# Editing a nanobody against a Virgibacillus NTF2 family protein

The target is a nuclear transport factor 2 family protein from Virgibacillus, possibly just one domain of it. The binder is a 120-residue nanobody.

Target sequence: MNRKQAYDFLTEVYQEILVAMRIEKIPYYFSKNYIQTTDGVSSNITEFTNHISALNEVVNSISISPFYDFLFDEKKQTVTLRYTVAVDKIDGNTGEIEVIAIFELSDNLILRCNEQSCPLNQDEELKQLAKINY

Starting nanobody: QVQLQESGGGLVQAGGSLRLSCAASGRTISINGFAWFRQTPGKEREFVAAIKLESGFTLYADSVKGRLTISRGNAKNTVSLQMNVLKPDDTAVYYCAANVRGRYGSQTYWGQGTQVTVSS

Predicted complex (target, then binder):
């Protein structure tokens, strides 16, 4: 991918998988060998899919800001980006989380992600939403 | 736009039961879930229960677990709240809420509320 393609691709991924919760589309964007590391905890594609499913049960909506730091290495097919997540939980509680993530792309799919999250209001419950599993 | 109408409120003695219902009309096809909230005068609105329509997943406030049950209604786009072993502290206006999720975000719609009064 070039820089514009990578930006548009990752924008679509977040919109379809995290915002719209189109969980069945995960294989269209992520390698079957996908590994996600969030705050030092690693998950394979199955565990990642279960996480998105669990998140979908406890939220009304998730929205994301535009990417405000988007860095792309075309030779390595590697993206670094930053953004803010806003969460509206089904119990009426809300919160915001800042994320920095590094994505490795291979064969036009996401192969790896390493990310760090920081709740902006120091809400420990929001931190646990990033790690929720069934 | 979605419109919600609650029903089933009223006066009941402590230990009694009520069943609240909420019917949605309008552009209801994209309703993701329903919730019940309640509010007493001078206090903030408090979460009671929620249900996700597709999965059937439910969540309850700790204060109502085991006494109140949220379920999908028999009619399309309805939700019920079965309220058992009612206490005076359950006295409130009960509001139905519906969440409509789209590709670019969600919208929550609220009913007008129904009064539940539990006497000693």
């Amino acid at each position: 991918m070039n820089r514009k393609q990578a930006y548009d691709f990752l924008t679509e991924v977040y919109q379809e998988i995290l915002v719209a919760m189109r969980i069945e589309k995960i294989p269209y964007y992520f390698s079957k060998n996908y590994i996600q590391t969030t705050d030092g905890v690693s998950s394979n594609i199955t565990e990642f899919t279960n996480h998105i499913s669990a998140l979908n049960e406890v939220v009304n909506s998730i929205s994301i800001s535009p990417f405000y730091d988007f860095l792309f290495d075309e030779k390595k097919q590697t993206v670094t980006l930053r953004y803010t997540v806003a969460v509206d939980k089904i119990d009426g509680n809300t919160g915001e989380i800042e994320v920095i993530a590094i994505f490795e792309l291979s064969d036009n799919l996401i192969l790896r992600c390493n990310e760090q999250s920081c709740p902006l209001n120091q809400d420990e419950e929001l931190k646990q939403l990033a790690k929720i599993n069934y | 736009q979605v419109q919600l109408q609650e029903s089933g409120g009223g006066l009941v003695q402590a230990g009694g039961s009520l069943r609240l219902s909420c019917a949605a009309s309008g552009r209801t096809i994209s309703i993701n879930g329903f919730a019940w909230f309640r509010q007493t005068p001078g206090k903030e609105r408090e979460f009671v229960a929620a249900i996700k329509l597709e999965s059937g997943f439910t969540l309850y406030a700790d204060s109502v677990k085991g006494r109140l049950t949220i379920s999908r209604g028999n009619a399309k786009n309805t939700v019920s709240l079965q309220m058992n072993v009612l206490k005076p502290d359950d006295t409130a206006v009960y509001y139905c809420a519906a969440n409509v999720r789209g590709r670019y975000g969600s919208q929550t719609y609220w009913g007008q509320g129904t009064q539940v009064t539990v006497s000693s």

Every structure and binding effect here is computed, not measured. Numbering runs sequentially along each chain, without antibody conventions.

The nanobody's CDR2 loop lies against target residues 56–59 and Ile90, while its framework residues Phe37 and Phe47 cover the target's loop around Asp91. CDR3 reaches from target Asn60 to the helix carrying Gln15 and Glu16.

Each variant is built on and compared with the parent, the best design so far. Edited residues always belong to the nanobody.

## Leu59Asn and Asn99Gln

Leu59 rests against target Ile90, and Asn99 against target Asn60. With these edits, binding would probably be severely compromised. No reliable pose emerges; taking a hydrophobic partner away from Ile90 may contribute.

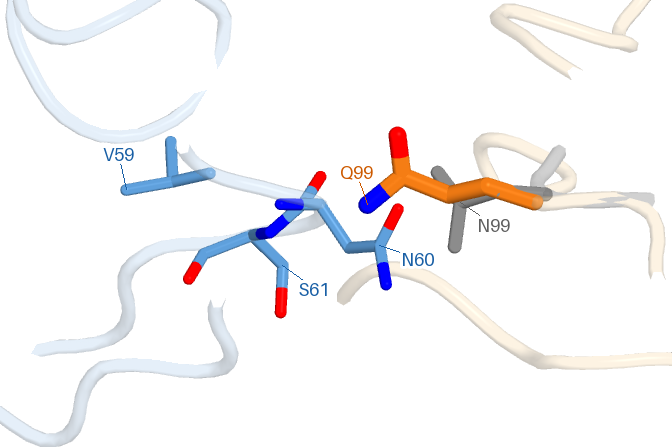
Asn99Gln overlaid on the parent's pose near target Val59, Asn60 and Ser61, with the old side chain gray, the new orange and target residues blue. Throughout, dashed lines are the polar contacts of just the one model drawn; the text goes by what most predictions agree on, which may be fewer bonds.

## Phe57Leu, Asn99Phe, Ser106Gly and Thr108Glu

Phe57 covers target Glu57 and Val58, while the other three lie around target Asn60. The short version: likely much worse binding. The placement is uncertain, and no single edit can be blamed.

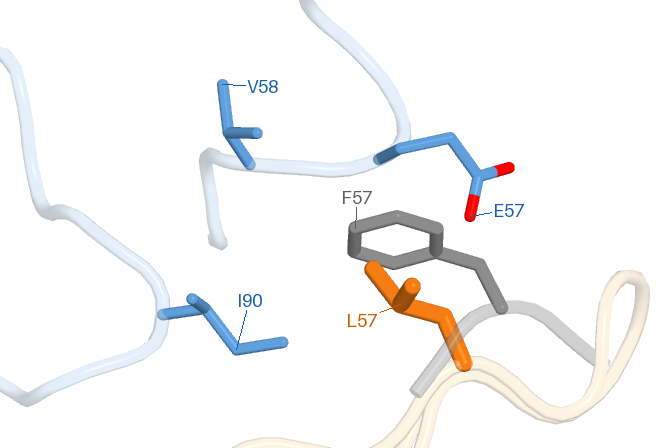
Phe57Leu beside target Glu57, Val58 and Ile90.

## Phe57Trp and Tyr104Arg

These edits replace the ring over target Glu57 and Val58 and the ring against target Gln15. Predicted affinity falls sharply. The model finds no convincing fit, perhaps because tryptophan is too bulky or arginine lacks a ring's broad face.

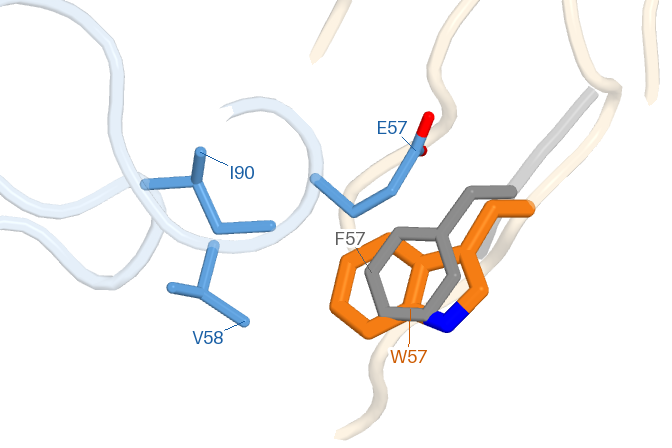
Phe57Trp near target Glu57, Val58 and Ile90.

## Asn32Asp and Tyr104Phe

Asn32 grazes target Val59 and Asn60; Tyr104 leans on target Gln15. This pair is predicted to reduce affinity. Phe104 keeps its contact, Phe47 gains target Ile90, and Asn99 bonds to target Asn60's backbone, but Arg103 loses its backbone hydrogen bond to Gln15. Either the added charge or the missing hydroxyl could be responsible.

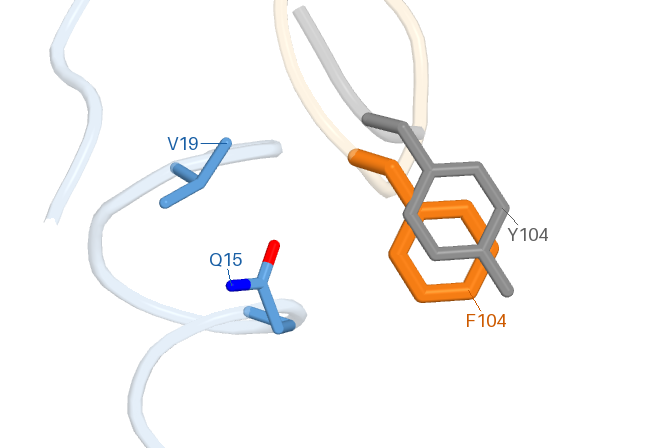
Tyr104Phe beside target Gln15 and Val19.

## Leu59Phe, Asn99Leu and Gly102Asp

Leu59 and Asn99 contact target Ile90 and Asn60 respectively, and Gly102 brushes target Ala20. Binding would probably suffer badly. No dependable pose remains; phenylalanine may crowd Ile90.

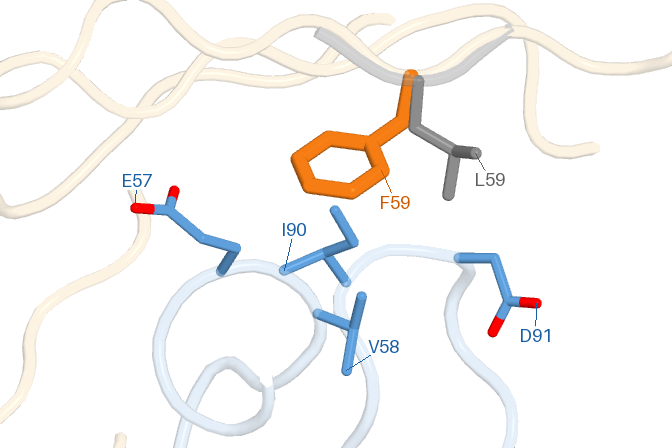
Leu59Phe overlaid on the parent's pose near target Ile90 and Asp91.

## Phe57Lys and Arg101Gln

Phe57 covers target Glu57 and Val58. Arg101 hydrogen-bonds to target Asn56 and the backbone of Val59 and Asn60. In short, expect far weaker binding. The complex is poorly defined, plausibly because glutamine lacks arginine's reach and multiple hydrogen-bond donors.

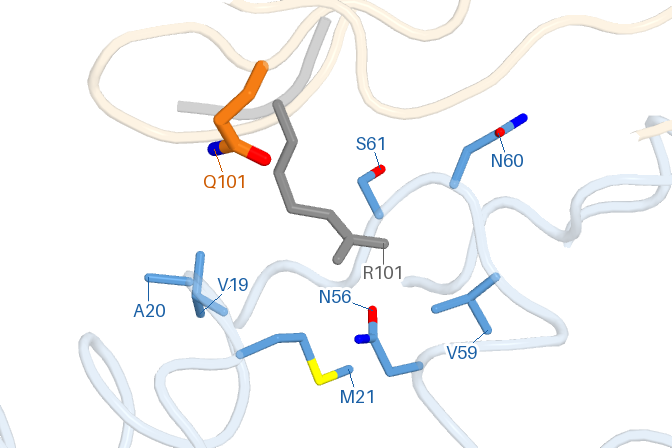
Arg101Gln overlaid on the parent's pose near target Asn56, Val59 and Asn60.

## Lys52Arg, Ser55Leu, Leu59Met and Arg101Pro

Lys52 bonds to the target backbone at Asn56 and Val59, Ser55 bonds to target Glu57, Leu59 meets target Ile90, and Arg101 bonds around target Asn60. Computed affinity drops steeply. No trustworthy pose appears, and neither leucine nor proline can supply the side-chain hydrogen bonds it replaces.

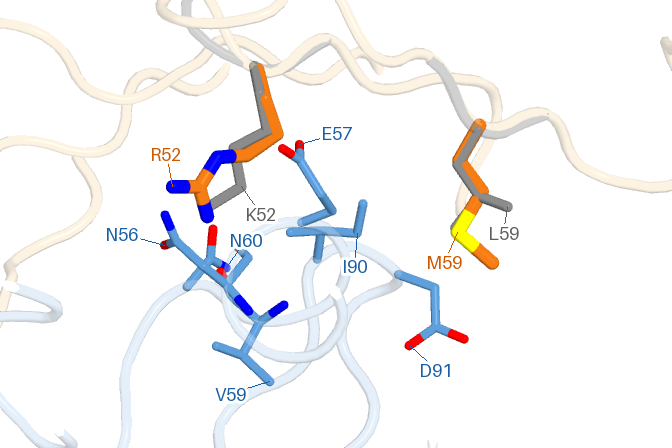
Lys52Arg and Leu59Met overlaid on the parent's pose near target Asn56, Glu57 and Ile90.

## Phe57Leu and Arg101Glu

The edits remove the ring over target Val58 and the arginine bonded to target Asn56, Val59 and Asn60. The modelled effect is strongly affinity-reducing. The nanobody finds no settled position; a carboxylate would be expected to repel the backbone carbonyls that suit arginine.

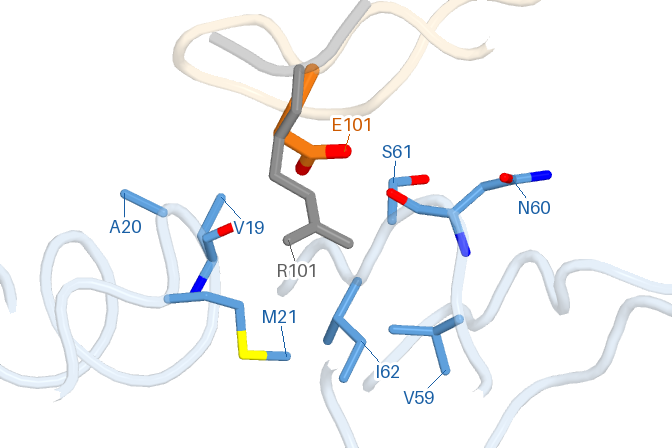
Arg101Glu overlaid on the parent's pose near target Val59, Asn60 and Ser61.

## Ala50Val, Phe57Tyr, Gly102Thr and Gly105Asp

Ala50 touches target Ile90, Phe57 covers target Glu57 and Val58, and the glycines skim target Ala20 and Val19. These edits would probably weaken binding greatly. With no reliable pose, the cause is unclear, though all four add bulk.

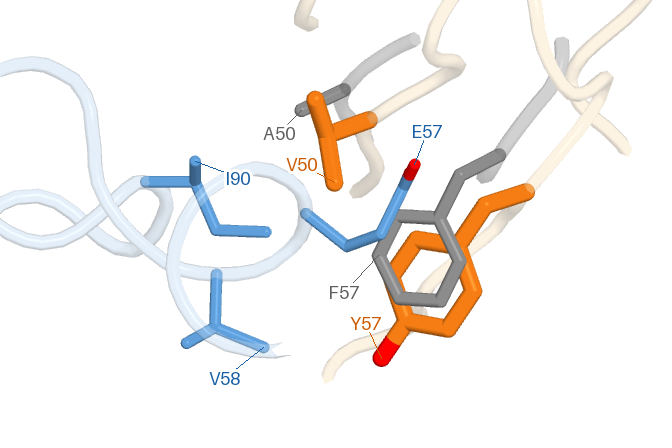
Phe57Tyr and Ala50Val near target Glu57, Val58 and Ile90.

## Asn99Phe and Gly102Leu

Asn99 lies against target Asn60, and Gly102 just reaches target Ala20. The short version: likely far worse binding. The pose is unresolved, so contacts offer no explanation.

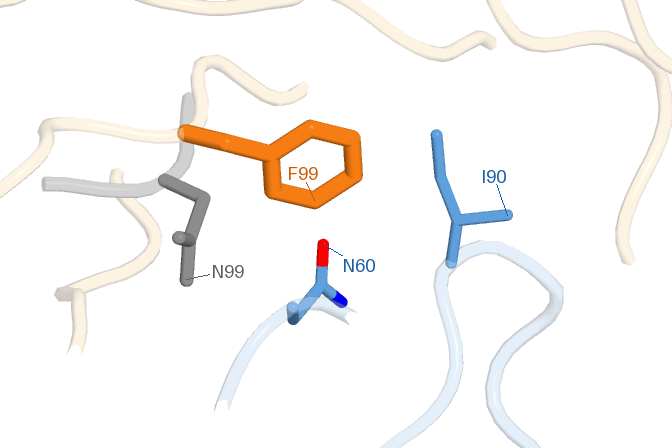
Asn99Phe beside target Asn60 and Ile90.

## Lys52Arg, Asn99Phe, Gly105Thr and Ser106Ala

Lys52 bonds to the target backbone at Asn56 and Val59. Asn99 and, faintly, Ser106 meet target Asn60, while Gly105 skims target Val19. Predicted affinity increases, and this variant becomes the parent.

Arg52 adds a bond to target Glu57's backbone, Phe99 reaches target Ile90, and Ala106 settles against target Asn60 and Ser61. Thr105 makes no lasting contact. Tyr104 gains target Ala20 and a hydrogen bond to Glu16, although Arg103 loses its Gln15 bond and nears target Lys25, a like charge.

Extra backbone bonding and hydrophobic contact plausibly help. Yet Lys52Arg and Asn99Phe both appeared in earlier losing variants, so any benefit seems to depend on the accompanying edits.

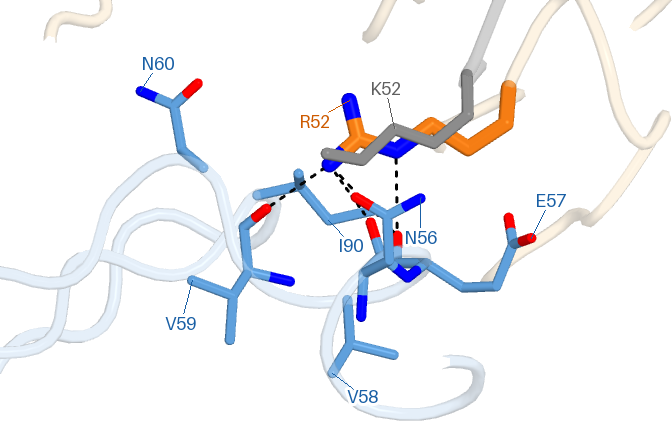
Lys52Arg beside target Asn56, Glu57 and Val59.

## Arg52Val, Phe57Thr, Leu59Val and Tyr104Phe

The three CDR2 residues hold target Asn56 through Val59 and Ile90; Tyr104 bonds to target Glu16. The combination is predicted to reduce affinity drastically. No clear pose survives, probably because the shorter side chains surrender both hydrogen bonds and buried surface.

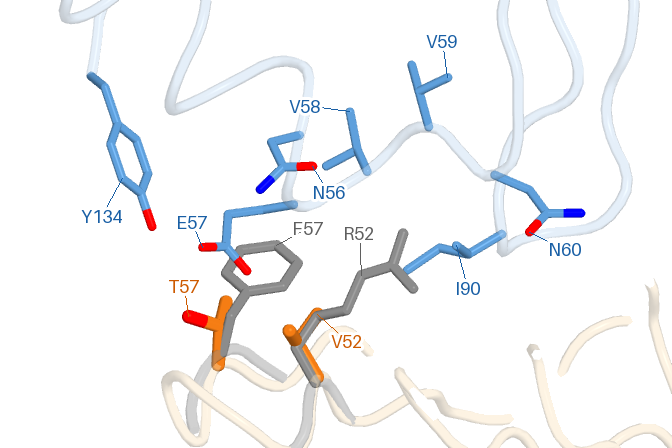
Arg52Val and Phe57Thr overlaid on the parent's pose near target Asn56, Glu57, Val58 and Val59.

## Ile29Glu, Ile31Leu and Arg103Gly

Neither isoleucine steadily contacts the target. Arg103 forms a salt bridge with target Glu16 but sits near target Arg22 and Lys25. Binding would probably improve, and these edits pass into the parent.

Gly103 only grazes target Ala20 and Arg22, Tyr104 gains target Val19, and the CDR1 replacements stay clear. Relief of charge repulsion may outweigh the lost salt bridge, though Arg103Gly is not tested alone.

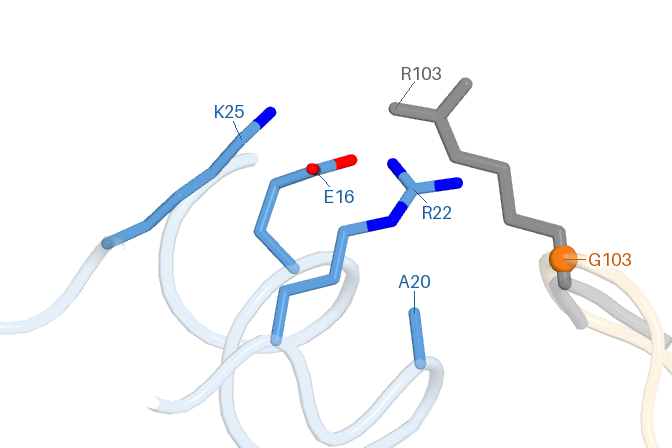
Arg103Gly near target Glu16, Ala20, Arg22 and Lys25.

## Arg52Ile, Phe99Tyr, Arg101Met and Tyr104Phe

Both arginines bond to the target backbone, Phe99 contacts target Asn60 and Ile90, and Tyr104 bonds to target Glu16. In short, expect much poorer binding. The placement becomes unreliable, consistent with three hydrogen-bonding side chains turning nonpolar.

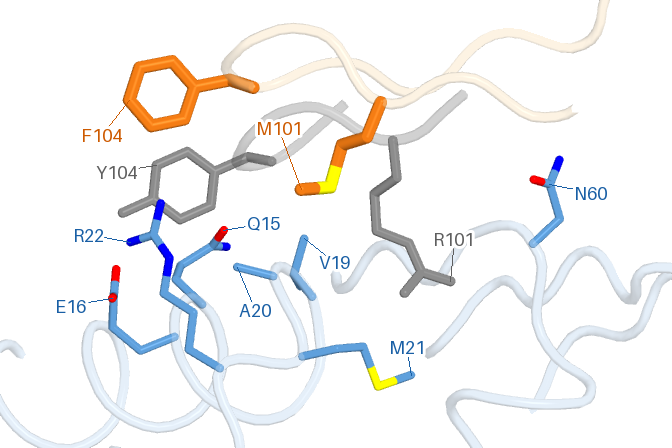
Tyr104Phe and Arg101Met overlaid on the parent's pose near target Glu16, Val19 and Asn60.

## Glu54Lys and Gly102Ile

Neither residue has a steady target contact in this parent. Computed affinity increases, so both edits are carried forward.

The replacements also stay off the target, but Arg101 trades its bonds to target Asn56 and Val59 for one to Val19's backbone. Loop shape or overall charge may matter, though direct contacts do not explain the gain. The similar Gly102Leu fared badly alongside Asn99Phe in the starting design, so bulk here is no general rule.

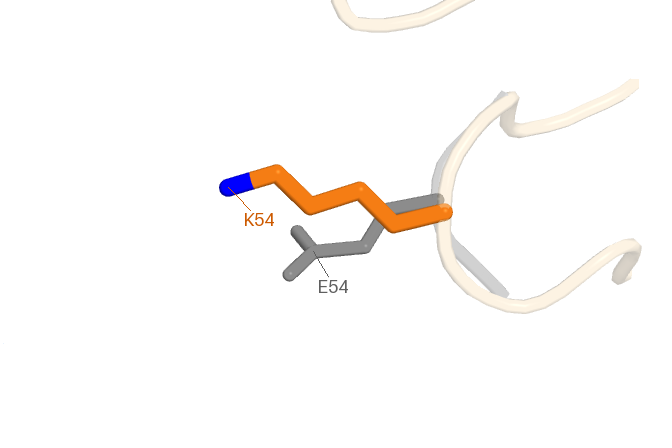
Glu54Lys, with no target residue close enough to be drawn.

## Phe99Ala, Arg101Val, Gly103Asn and Tyr104Trp

Phe99 contacts target Asn60 and Ile90, Arg101 bonds to the target backbone at Val19 and Asn60, and Gly103 and Tyr104 face the target helix around Ala20. The predicted change is strongly affinity-reducing. No credible pose is found, plausibly because several anchors change at once.

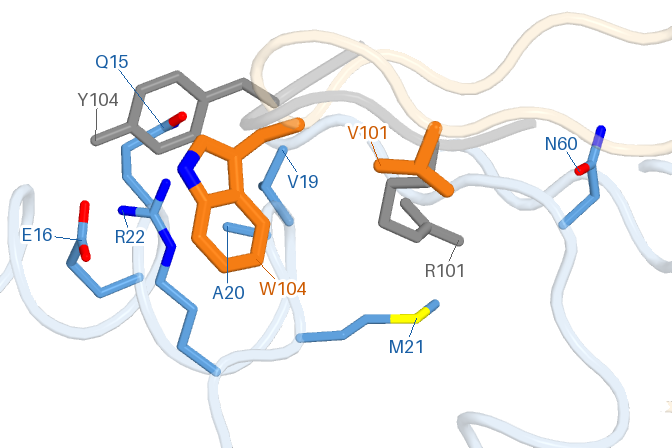
Tyr104Trp and Arg101Val overlaid on the parent's pose near target Glu16, Val19, Met21 and Asn60.

## Arg52Gly, Ser55His and Phe57Tyr

All three residues converge on target Glu57, with Arg52 also bonding to the neighboring backbone. Binding would probably be heavily compromised. The pose is indeterminate; glycine cannot replace any of arginine's side-chain bonds.

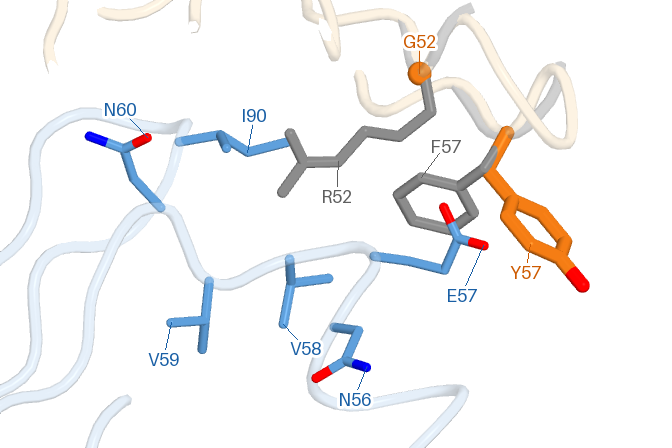
Arg52Gly and Phe57Tyr overlaid on the parent's pose near target Asn56, Glu57, Val58 and Val59.

## Ala50Val, Ser55Tyr, Gly103Ser and Tyr104Arg

Ala50 meets target Ile90, Ser55 bonds to target Glu57, Gly103 skims target Arg22, and Tyr104 spans target Gln15, Glu16, Val19 and Ala20. The short version: likely much worse binding. No stable placement emerges, perhaps through crowding in CDR2 or loss of the ring against the helix.

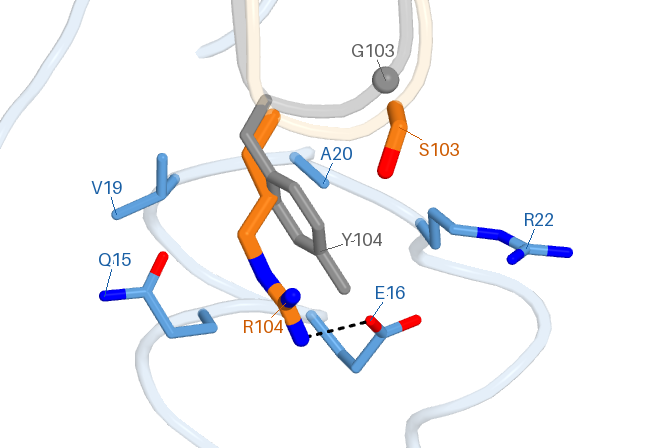
Tyr104Arg and Gly103Ser near target Gln15, Glu16, Val19, Ala20 and Arg22.

## The final design

The best design is the Glu54Lys and Gly102Ile variant, which also carries Ile29Glu, Ile31Leu, Lys52Arg, Asn99Phe, Arg103Gly, Gly105Thr and Ser106Ala. It is predicted to bind far better than the start, with a confidently modelled interface.

Final sequence: QVQLQESGGGLVQAGGSLRLSCAASGRTESLNGFAWFRQTPGKEREFVAAIRLKSGFTLYADSVKGRLTISRGNAKNTVSLQMNVLKPDDTAVYYCAAFVRIGYTAQTYWGQGTQVTVSS

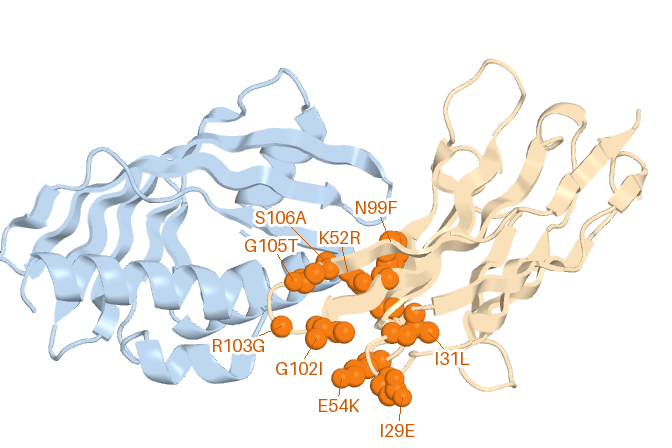
The final complex, with the target pale blue, the nanobody pale orange and side chains that differ from the start as orange spheres.

## What this target wants from a binder

The predictions favor long hydrogen-bond donors facing the target's exposed backbone: nanobody Arg52 for Asn56, Glu57 and Val59, and Arg101 for Val19 and Asn60. Small polar side chains complete this network, with Ser55 bonding to target Glu57 and Thr108 to target Asn60.

They also favor fitted hydrophobic cover. Nanobody Ala50, Leu59 and Phe99 surround target Ile90, Phe57 covers target Glu57 and Val58, and the unedited Phe37 and Phe47 meet the Asp91 loop. The target helix from Gln15 to Ala20 suits Tyr104, which offers both a ring and a hydroxyl for Glu16.

The predictions argue against positive charge at nanobody position 103, near target Arg22 and Lys25, against stripping donors from 52 or 101, and against replacing Ser55, Phe57, Leu59 or Tyr104. Because every variant combines edits, these preferences remain inferences.